Biochemist: The target is a YbeY-like metal-dependent hydrolase from Desulfovibrio: MDECVVVVEYPAHAWLSPFAPRELAVAVRAMAHTAANLTCSTSLSVDLHLVDDAAIQFANRKYMACAGPTNVLSFPGGEGMRGILLFSLDTFGRECLLYGQEPATHILRLLAHGMGHLAGLGHGAVMDTVCAACFEAARVAVD

The starting nanobody, numbered sequentially along its chain, is: QVQLQESGGGLVQAGGSLRLSCAASGNTSNLWSTGWYRQAPGKEREFVAAIYSLGTTDYADSVKGRFTISRDNAKNTVYLQMNSLKPEDTAVYYCASGALRYWGQGTQVTVSS

In silico complex, binder last:
């Protein structure tokens, strides 16, 4: 059974998300199921970690050789291992304010993009298709 | 720009009730989430309750069944109804809302035995 585990590493930040952790788990599970079907994978098991800028900036530098914080990082799992999404609530919040993004839509779009990377996709038309399907599946699932 | 104001704190006997308010002002709307936190002297700030954009609520185990968070969108206000208060509920209570990590000034709740 494909399960999504949501780890809230900084509980003080949970209220910044528009969805409760259990609602995020439902959303990400729907996305993982959708992405696996569309990429002809057997399954995607995902751990979502809600973190701050410091944690994601550290991971971004250490594992991606990139400076600064980012909104989401994807770490695909190997065979029999779970994929990991790191999601910065700090960067997410700034993007909503800076770019006028509606929070519920923005978080689902970012998570869907992260899911596409967990499914092994790079930028392109296939990624766009999978992301749109994941977004819609998650939106329906949390409604 | 959103500004938050807590109110409703005070001194109350154990077993009593208080209702805290978190009023949002400025260019506000349906902020997608609001949380209540509390901090007792010498302790770390801890989560109390949250209400999310779809109306889902979460509570710390220590307050479940005694506290209720609610939202009045017409008044841009979130409430924390605190019943069956205990001395260990004594703390400064803070609200936080929206995408920003700003706290209100806090409101003192003191529960006497």
């Amino acid at each position: 059974m494909d399960e999504c585990v949501v780890v809230v590493e900084y509980p003080a930040h949970a209220w910044l998300s528009p969805f409760a952790p259990r609602e995020l788990a439902v959303a990400v599970r729907a996305m993982a199921h959708t992405a696996a079907n569309l990429t002809c994978s057997t399954s995607l098991s995902v751990d979502l970690h809600l973190v701050d800028d410091a944690a994601i900036q550290f991971a971004n530098r250490k594992y991606m050789a990139c400076a600064g914080p980012t909104n989401v990082l994807s770490f695909p799992g190997g065979e029999g291992m779970r994929g990991i999404l790191l999601f910065s609530l700090d960067t997410f919040g700034r993007e909503c304010l800076l770019y006028g993004q509606e929070p519920a839509t923005h978080i689902l779009r970012l998570l869907a993009h992260g899911m596409g990377h967990l499914a092994g996709l790079g930028h392109g038309a296939v990624m766009d298709t999978v992301c749109a399907a994941c977004f819609e599946a998650a939106r329906v699932a949390v409604d | 720009q959103v500004q938050l104001q807590e109110s409703g704190g005070g001194l109350v006997q154990a077993g009593g009730s208080l209702r805290l308010s978190c009023a949002a002002s400025g260019n506000t709307s349906n902020l997608w989430s609001t949380g209540w936190y509390r901090q007792a002297p010498g302790k770390e700030r801890e989560f109390v309750a949250a209400i999310y954009s779809l109306g889902t609520t979460d509570y710390a185990d220590s307050v479940k069944g005694r506290f209720t968070i609610s939202r009045d969108n017409a008044k841009n206000t979130v409430y924390l109804q605190m019943n069956s208060l205990k001395p260990e509920d004594t703390a400064v209570y803070y609200c936080a809302s929206g995408a920003l990590r700003y706290w209100g000034q806090g409101t003192q709740v003191t529960v006497s035995s």

Structural biologist: Every structure and binding outcome here is a computational prediction, and none comes from an assay.

Biochemist: If we make Tyr52Val/Ala99Tyr in the starting design, do we lose affinity?

Structural biologist: Yes, predicted affinity falls steeply. The binder's Tyr52, in CDR2, lies against the target's loop residues Pro18, Phe19 and Ala20, while Ala99 in CDR3 grazes target Leu16, Gly93 and Leu97. The variant has no reliable pose, so its contacts are unknown. Valine may cover too little of the loop, or the new tyrosine may crowd it.

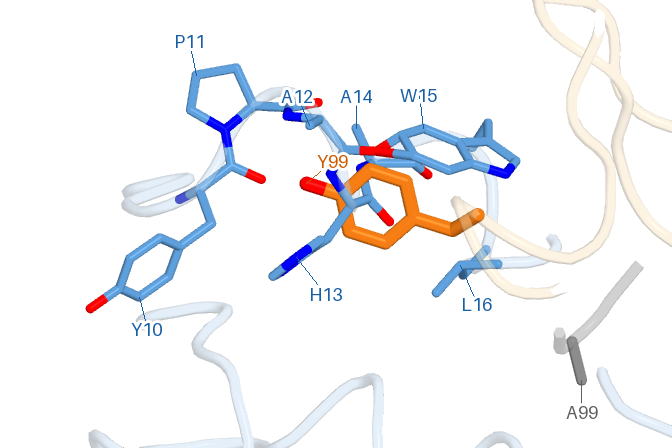
Ala99Tyr is overlaid on the starting pose near target Trp15 and Leu16, with the old side chain gray, the new one orange and target residues blue. These views use one predicted model apiece and draw its polar contacts as dashes; the text counts only contacts that most of the models share.

Biochemist: True or false: Tyr52Met/Asp58Glu would outperform the running best, still the starting design.

Structural biologist: False, it is predicted to underperform badly, with no dependable placement. Binder Asp58 forms a salt bridge with target Arg22. Glutamate keeps the charge but adds length, and methionine replaces Tyr52's flat ring with a flexible chain. Either could spoil the fit.

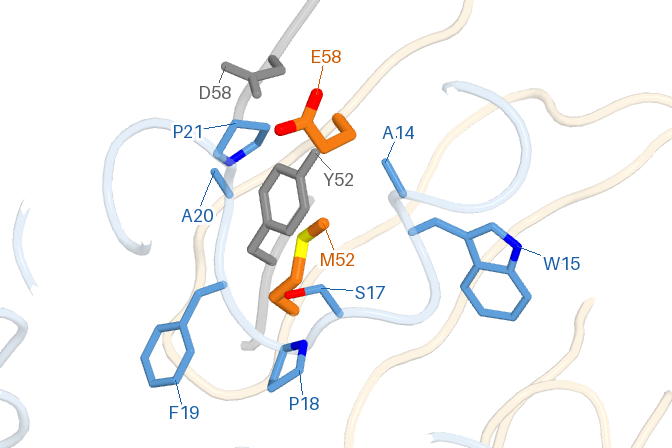
Tyr52Met/Asp58Glu is shown with target Pro18, Phe19 and Ala20.

Biochemist: What happens to binding in the Leu54Ile/Leu100Trp variant?

Structural biologist: It is predicted to drop sharply. Binder Leu54 rests on target Phe19, and binder Leu100 just reaches target Leu97. Isoleucine branches closer to the backbone and tryptophan is much larger, so shape may be the problem, but without a trustworthy pose the contacts cannot settle it.

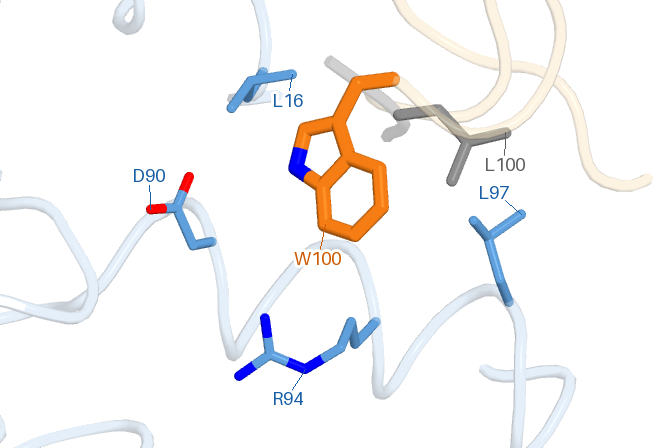
Leu100Trp is shown with target Leu16, Asp90, Arg94 and Leu97.

Biochemist: Would swapping the running best for Gly35Arg/Thr56Ile/Asp58Glu improve our hit?

Structural biologist: No, it is a large predicted setback, and the pose is uncertain. Binder Thr56 hydrogen-bonds to target Glu23, which isoleucine's side chain cannot do. Arginine adds bulk and charge where Gly35, in CDR1, skims target Trp15, and glutamate again lengthens the salt-bridge partner of target Arg22.

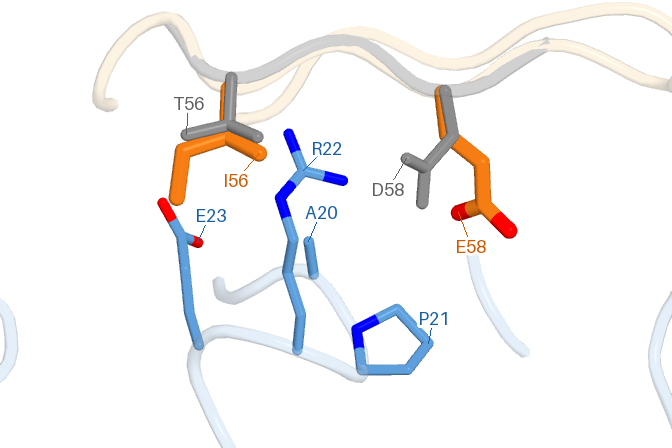
Thr56Ile/Asp58Glu is overlaid on the starting pose beside target Arg22 and Glu23.

Biochemist: If we make Gly35Glu/Leu54Ser, do we lose affinity?

Structural biologist: Yes, computed affinity falls a long way, and no convincing complex emerges. Serine is small and polar, so it probably gives up Leu54's hydrophobic contact with target Phe19. Glutamate may also force a charge against target Trp15, where glycine takes up almost no room.

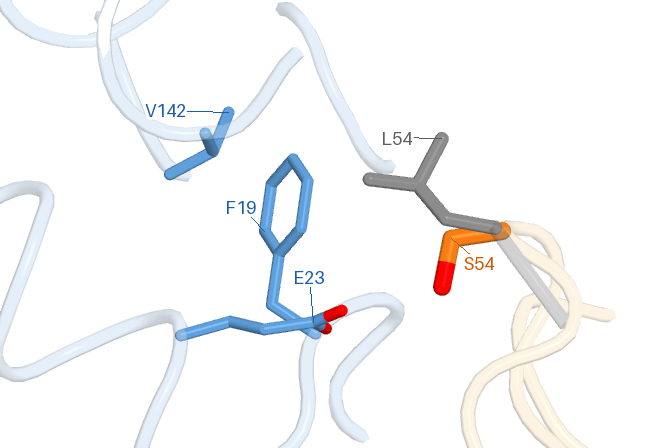
Leu54Ser is overlaid on the starting pose with target Phe19, Glu23 and Val142.

Biochemist: True or false: Gly35Thr/Tyr52Phe/Gly98Tyr would bind better than the running best.

Structural biologist: False, it is expected to bind far worse. Both binder glycines lightly touch target Trp15, and Gly98 also brushes target Leu16. Side chains there could crowd the target or restrict the binder's backbone, while phenylalanine removes Tyr52's hydroxyl. With three edits and no settled pose, the cause stays open.

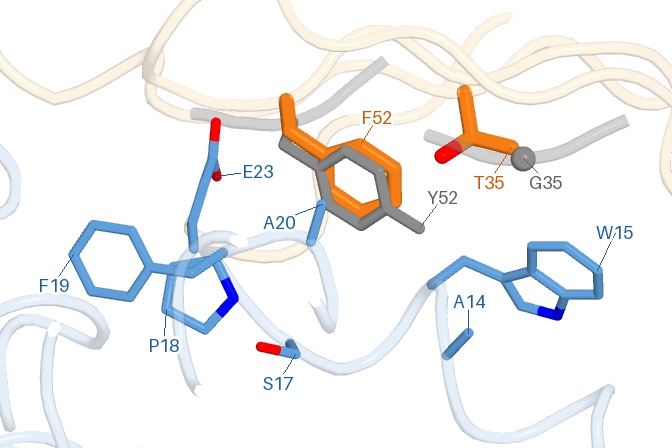
Gly35Thr/Tyr52Phe is shown with target Trp15, Pro18, Phe19 and Ala20.

Biochemist: What happens to binding with Tyr52Phe/Ser97Gly?

Structural biologist: Modelled binding goes far down, with no reliable pose. The old contacts don't explain this well: phenylalanine keeps the ring that meets target Pro18 through Ala20, and binder Ser97 only grazes target Trp15. The tyrosine hydroxyl might matter, or glycine might loosen CDR3.

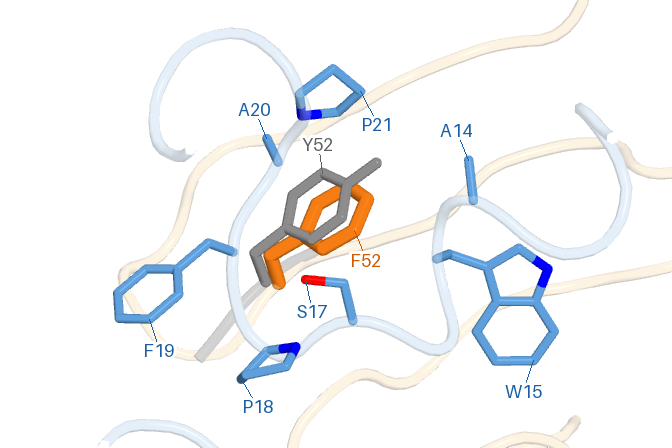
Tyr52Phe is shown beside target Pro18, Phe19, Ala20 and Pro21.

Biochemist: Would moving to Ser33Phe/Tyr52Trp/Ala99Ser improve our hit?

Structural biologist: No, the prediction is a major setback, with the placement unresolved. Binder Ser33 sits against target Trp15 and hydrogen-bonds to the target backbone at Trp15 and Ser17. Phenylalanine has no hydroxyl for such bonds and needs much more space. Tryptophan also enlarges position 52, and serine makes the marginal contact at 99 polar.

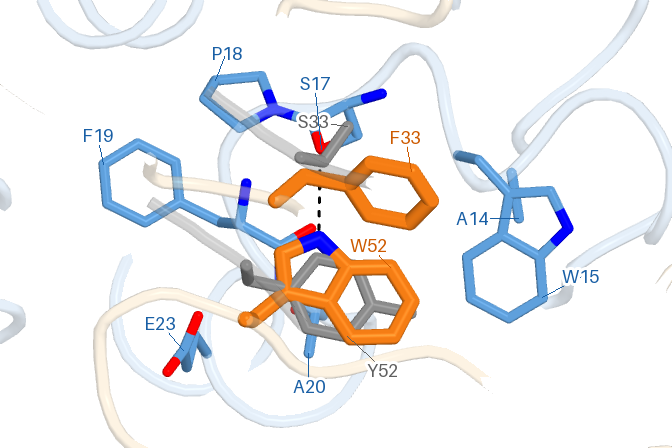
Ser33Phe/Tyr52Trp is shown with target Trp15, Ser17, Pro18 and Phe19.

Biochemist: If we make Gly35Lys/Thr56Arg/Ser97Tyr, do we lose affinity?

Structural biologist: Yes, a great deal, by prediction. Arginine could in principle pair with Thr56's partner, target Glu23, but no credible pose supports that. Lysine and tyrosine both replace small residues bordering target Trp15, so crowding there could outweigh any favorable charge.

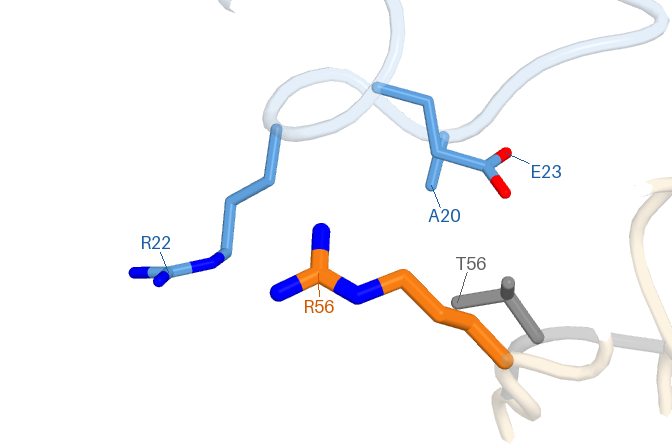
Thr56Arg is shown with target Ala20, Arg22 and Glu23.

Biochemist: True or false: Trp32His/Ser33Thr/Tyr52Phe would outperform the running best.

Structural biologist: False, its computed binding is much weaker and its pose unclear. Binder Trp32, in CDR1, leans on the target's helical residues Phe92 and Pro103, a hydrophobic patch that the more polar histidine may suit less well. Threonine adds a methyl near the target's Trp15, and position 52 again loses its hydroxyl.

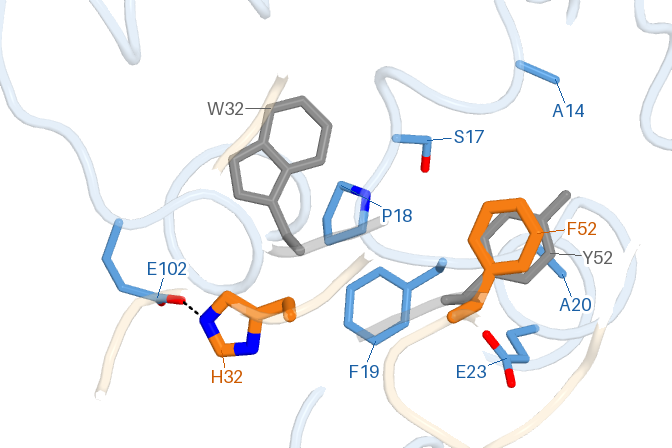
Trp32His/Tyr52Phe is shown with target Ser17, Pro18, Phe19 and Glu102.

Biochemist: What happens to binding in the Asp58His/Ala96Asp variant?

Structural biologist: It is expected to fall heavily, and no firm pose results. Histidine lacks the negative charge that pairs Asp58 with target Arg22. Binder Ala96 sits against target Trp15, where burying an aspartate would probably be costly because the carboxylate must shed water.

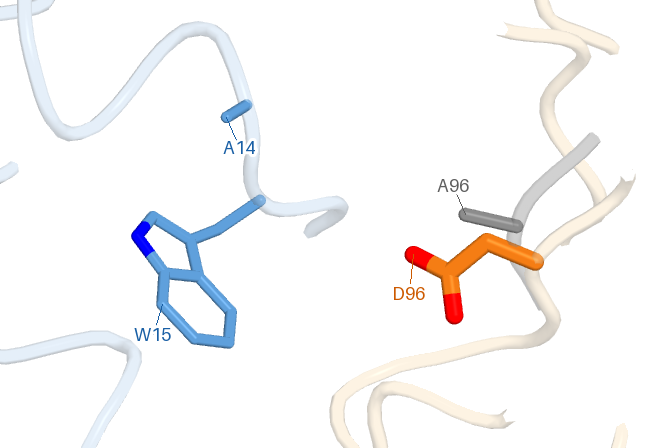
Ala96Asp is shown with target Ala14 and Trp15.

Biochemist: Would swapping the running best for Tyr52Asn/Ser53Val improve our hit?

Structural biologist: No, it is a severe predicted setback, without a dependable pose. Binder Ser53 touches target Pro18 and hydrogen-bonds to its backbone through both main chain and side chain. Valine cannot make the side-chain bond, and asparagine offers the target loop much less surface than Tyr52. Their effects cannot be separated here.

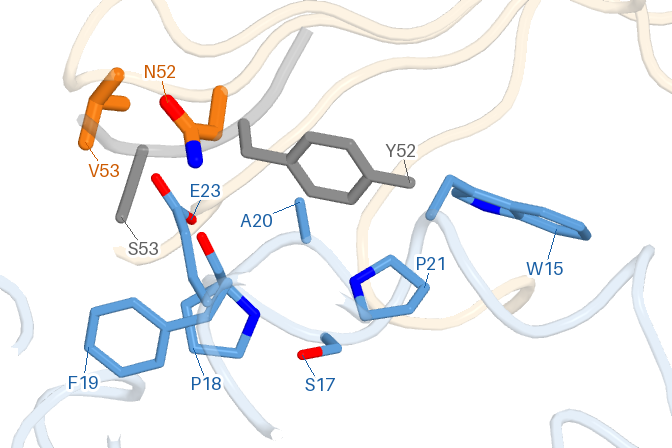
Tyr52Asn/Ser53Val is overlaid on the starting pose with target Pro18, Phe19 and Ala20.

Biochemist: If we make Trp32Tyr/Ser53Leu, do we lose affinity?

Structural biologist: No, we gain a lot of predicted affinity, and this becomes the running best. Tyr32 keeps tryptophan's contacts with target Phe92 and Pro103 and adds Ser17, Pro18 and Cys96. Leu53 gives up serine's side-chain hydrogen bond, but retains the main-chain bond and packing with target Pro18 and reaches target Ala104. Elsewhere, binder Asn30 meets target Cys96, while binder Ala96 loses its packing against Trp15.

Both new side chains span the target's loop and a neighboring helical surface, which plausibly repays the lost bond, though neither edit can be credited alone.

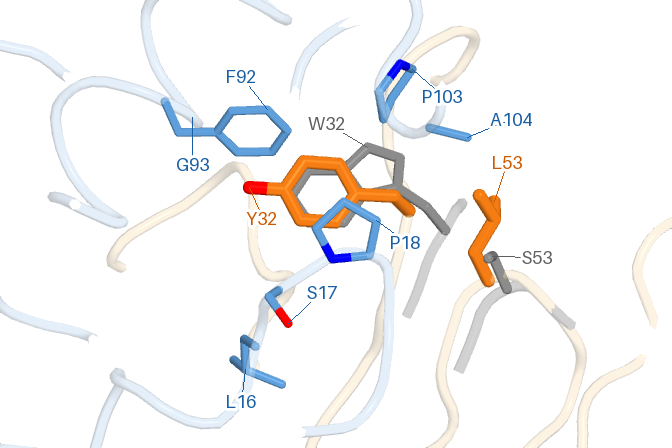
Trp32Tyr/Ser53Leu is shown with target Ser17, Pro18, Phe92, Pro103 and Ala104.

Biochemist: True or false: adding Gly98Asn/Leu100Tyr/Arg101Thr would outperform this new running best.

Structural biologist: True, it is predicted to bind better, so these edits are carried forward too. Beforehand, binder Leu100 rests on target Leu97, and binder Arg101 forms a salt bridge with target Asp90. Now Tyr100 lies against target Leu16 and hydrogen-bonds to Asp90, while Thr101 only brushes Leu16 and Leu97. Asn98 stays peripheral, grazing target Trp15 as well as Leu16.

The pose shifts. Binder Tyr32 gains a hydrogen bond to the target's Leu16 backbone, and Ser33 packs against Trp15 and bonds to its backbone. Tyr32 leaves target Phe92, and Asn30 loses its packing and hydrogen bond with target Cys96. Tyr100's ring and hydroxyl may compensate for the salt bridge, but the gain belongs to the three edits together.

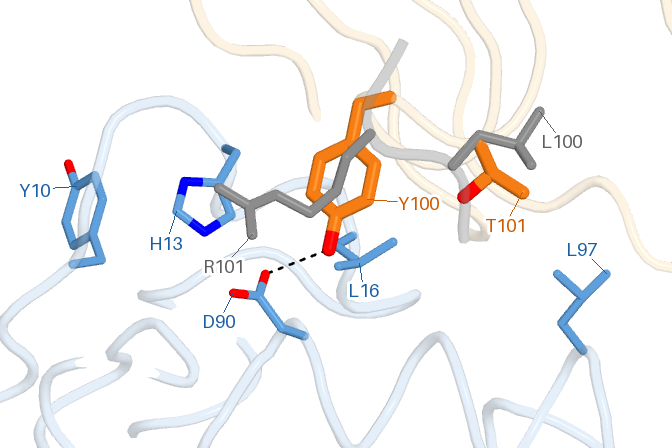
Leu100Tyr/Arg101Thr is shown with target Leu16, Asp90 and Leu97.

Biochemist: What happens to binding if we add Tyr52Thr/Ser97Tyr/Asn98Tyr?

Structural biologist: It is predicted to plunge, so the running best stands. There, Tyr52 contacts target Ala14, Trp15, Phe19, Ala20 and Pro21, a surface that threonine is unlikely to cover. The new tyrosines could also crowd target Trp15, which Ser97 and Asn98 only skim. The variant's pose is too uncertain to tell.

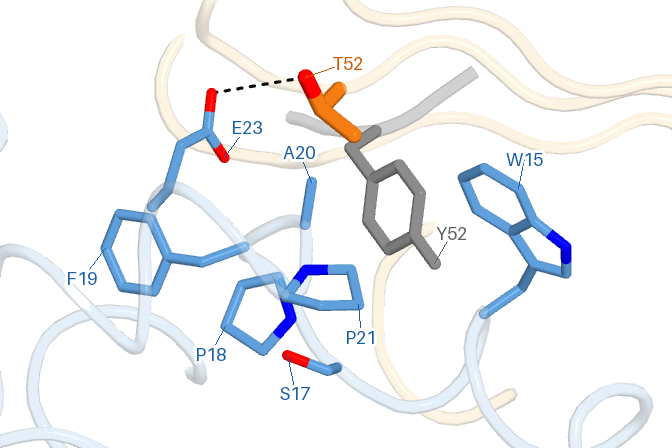
Tyr52Thr is shown with target Trp15, Phe19, Ala20 and Pro21.

Biochemist: Which design is best overall?

Structural biologist: Trp32Tyr/Ser53Leu/Gly98Asn/Leu100Tyr/Arg101Thr, which has a confidently modelled interface and far better predicted binding than the start: QVQLQESGGGLVQAGGSLRLSCAASGNTSNLYSTGWYRQAPGKEREFVAAIYLLGTTDYADSVKGRFTISRDNAKNTVYLQMNSLKPEDTAVYYCASNAYTYWGQGTQVTVSS

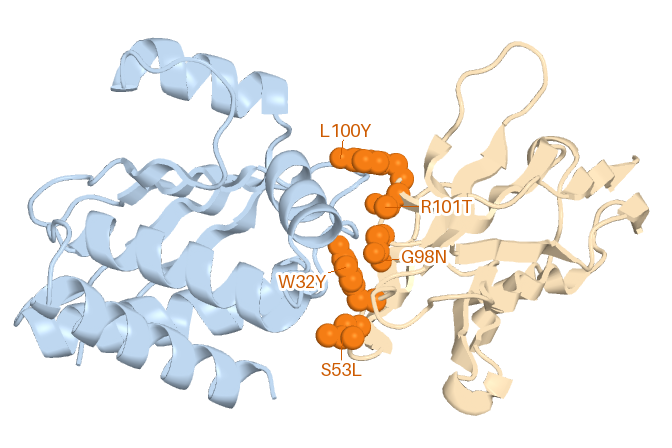
The whole final complex is shown with the target pale blue, the binder pale orange and the side chains that differ from the start as orange spheres.

Biochemist: What does this target want from a binder?

Structural biologist: The predictions favor wrapping the target's loop from His13 to Ala20, especially Trp15. That ring is surrounded by the binder's small Ser33, Ala50, Ala96 and Ala99 and its aromatic Tyr37, Phe47 and Tyr52. Tyr32, Ser33 and the main chain of Leu53 hydrogen-bond to the loop's backbone. Leucines at 53 and 54 cover target Pro18 and Phe19, while the hydroxyl-bearing Thr56 and Tyr100 engage target Glu23 and Asp90. Neither starting salt bridge features in the final interface.

They disfavor replacing Tyr52, even with another aromatic, giving Gly35 a side chain, or putting charge or large rings in place of the small residues around Trp15. Variants altering binder Leu54, Thr56 or Asp58 also fare poorly. All these edits come in combinations, so each warning about a single position is an inference.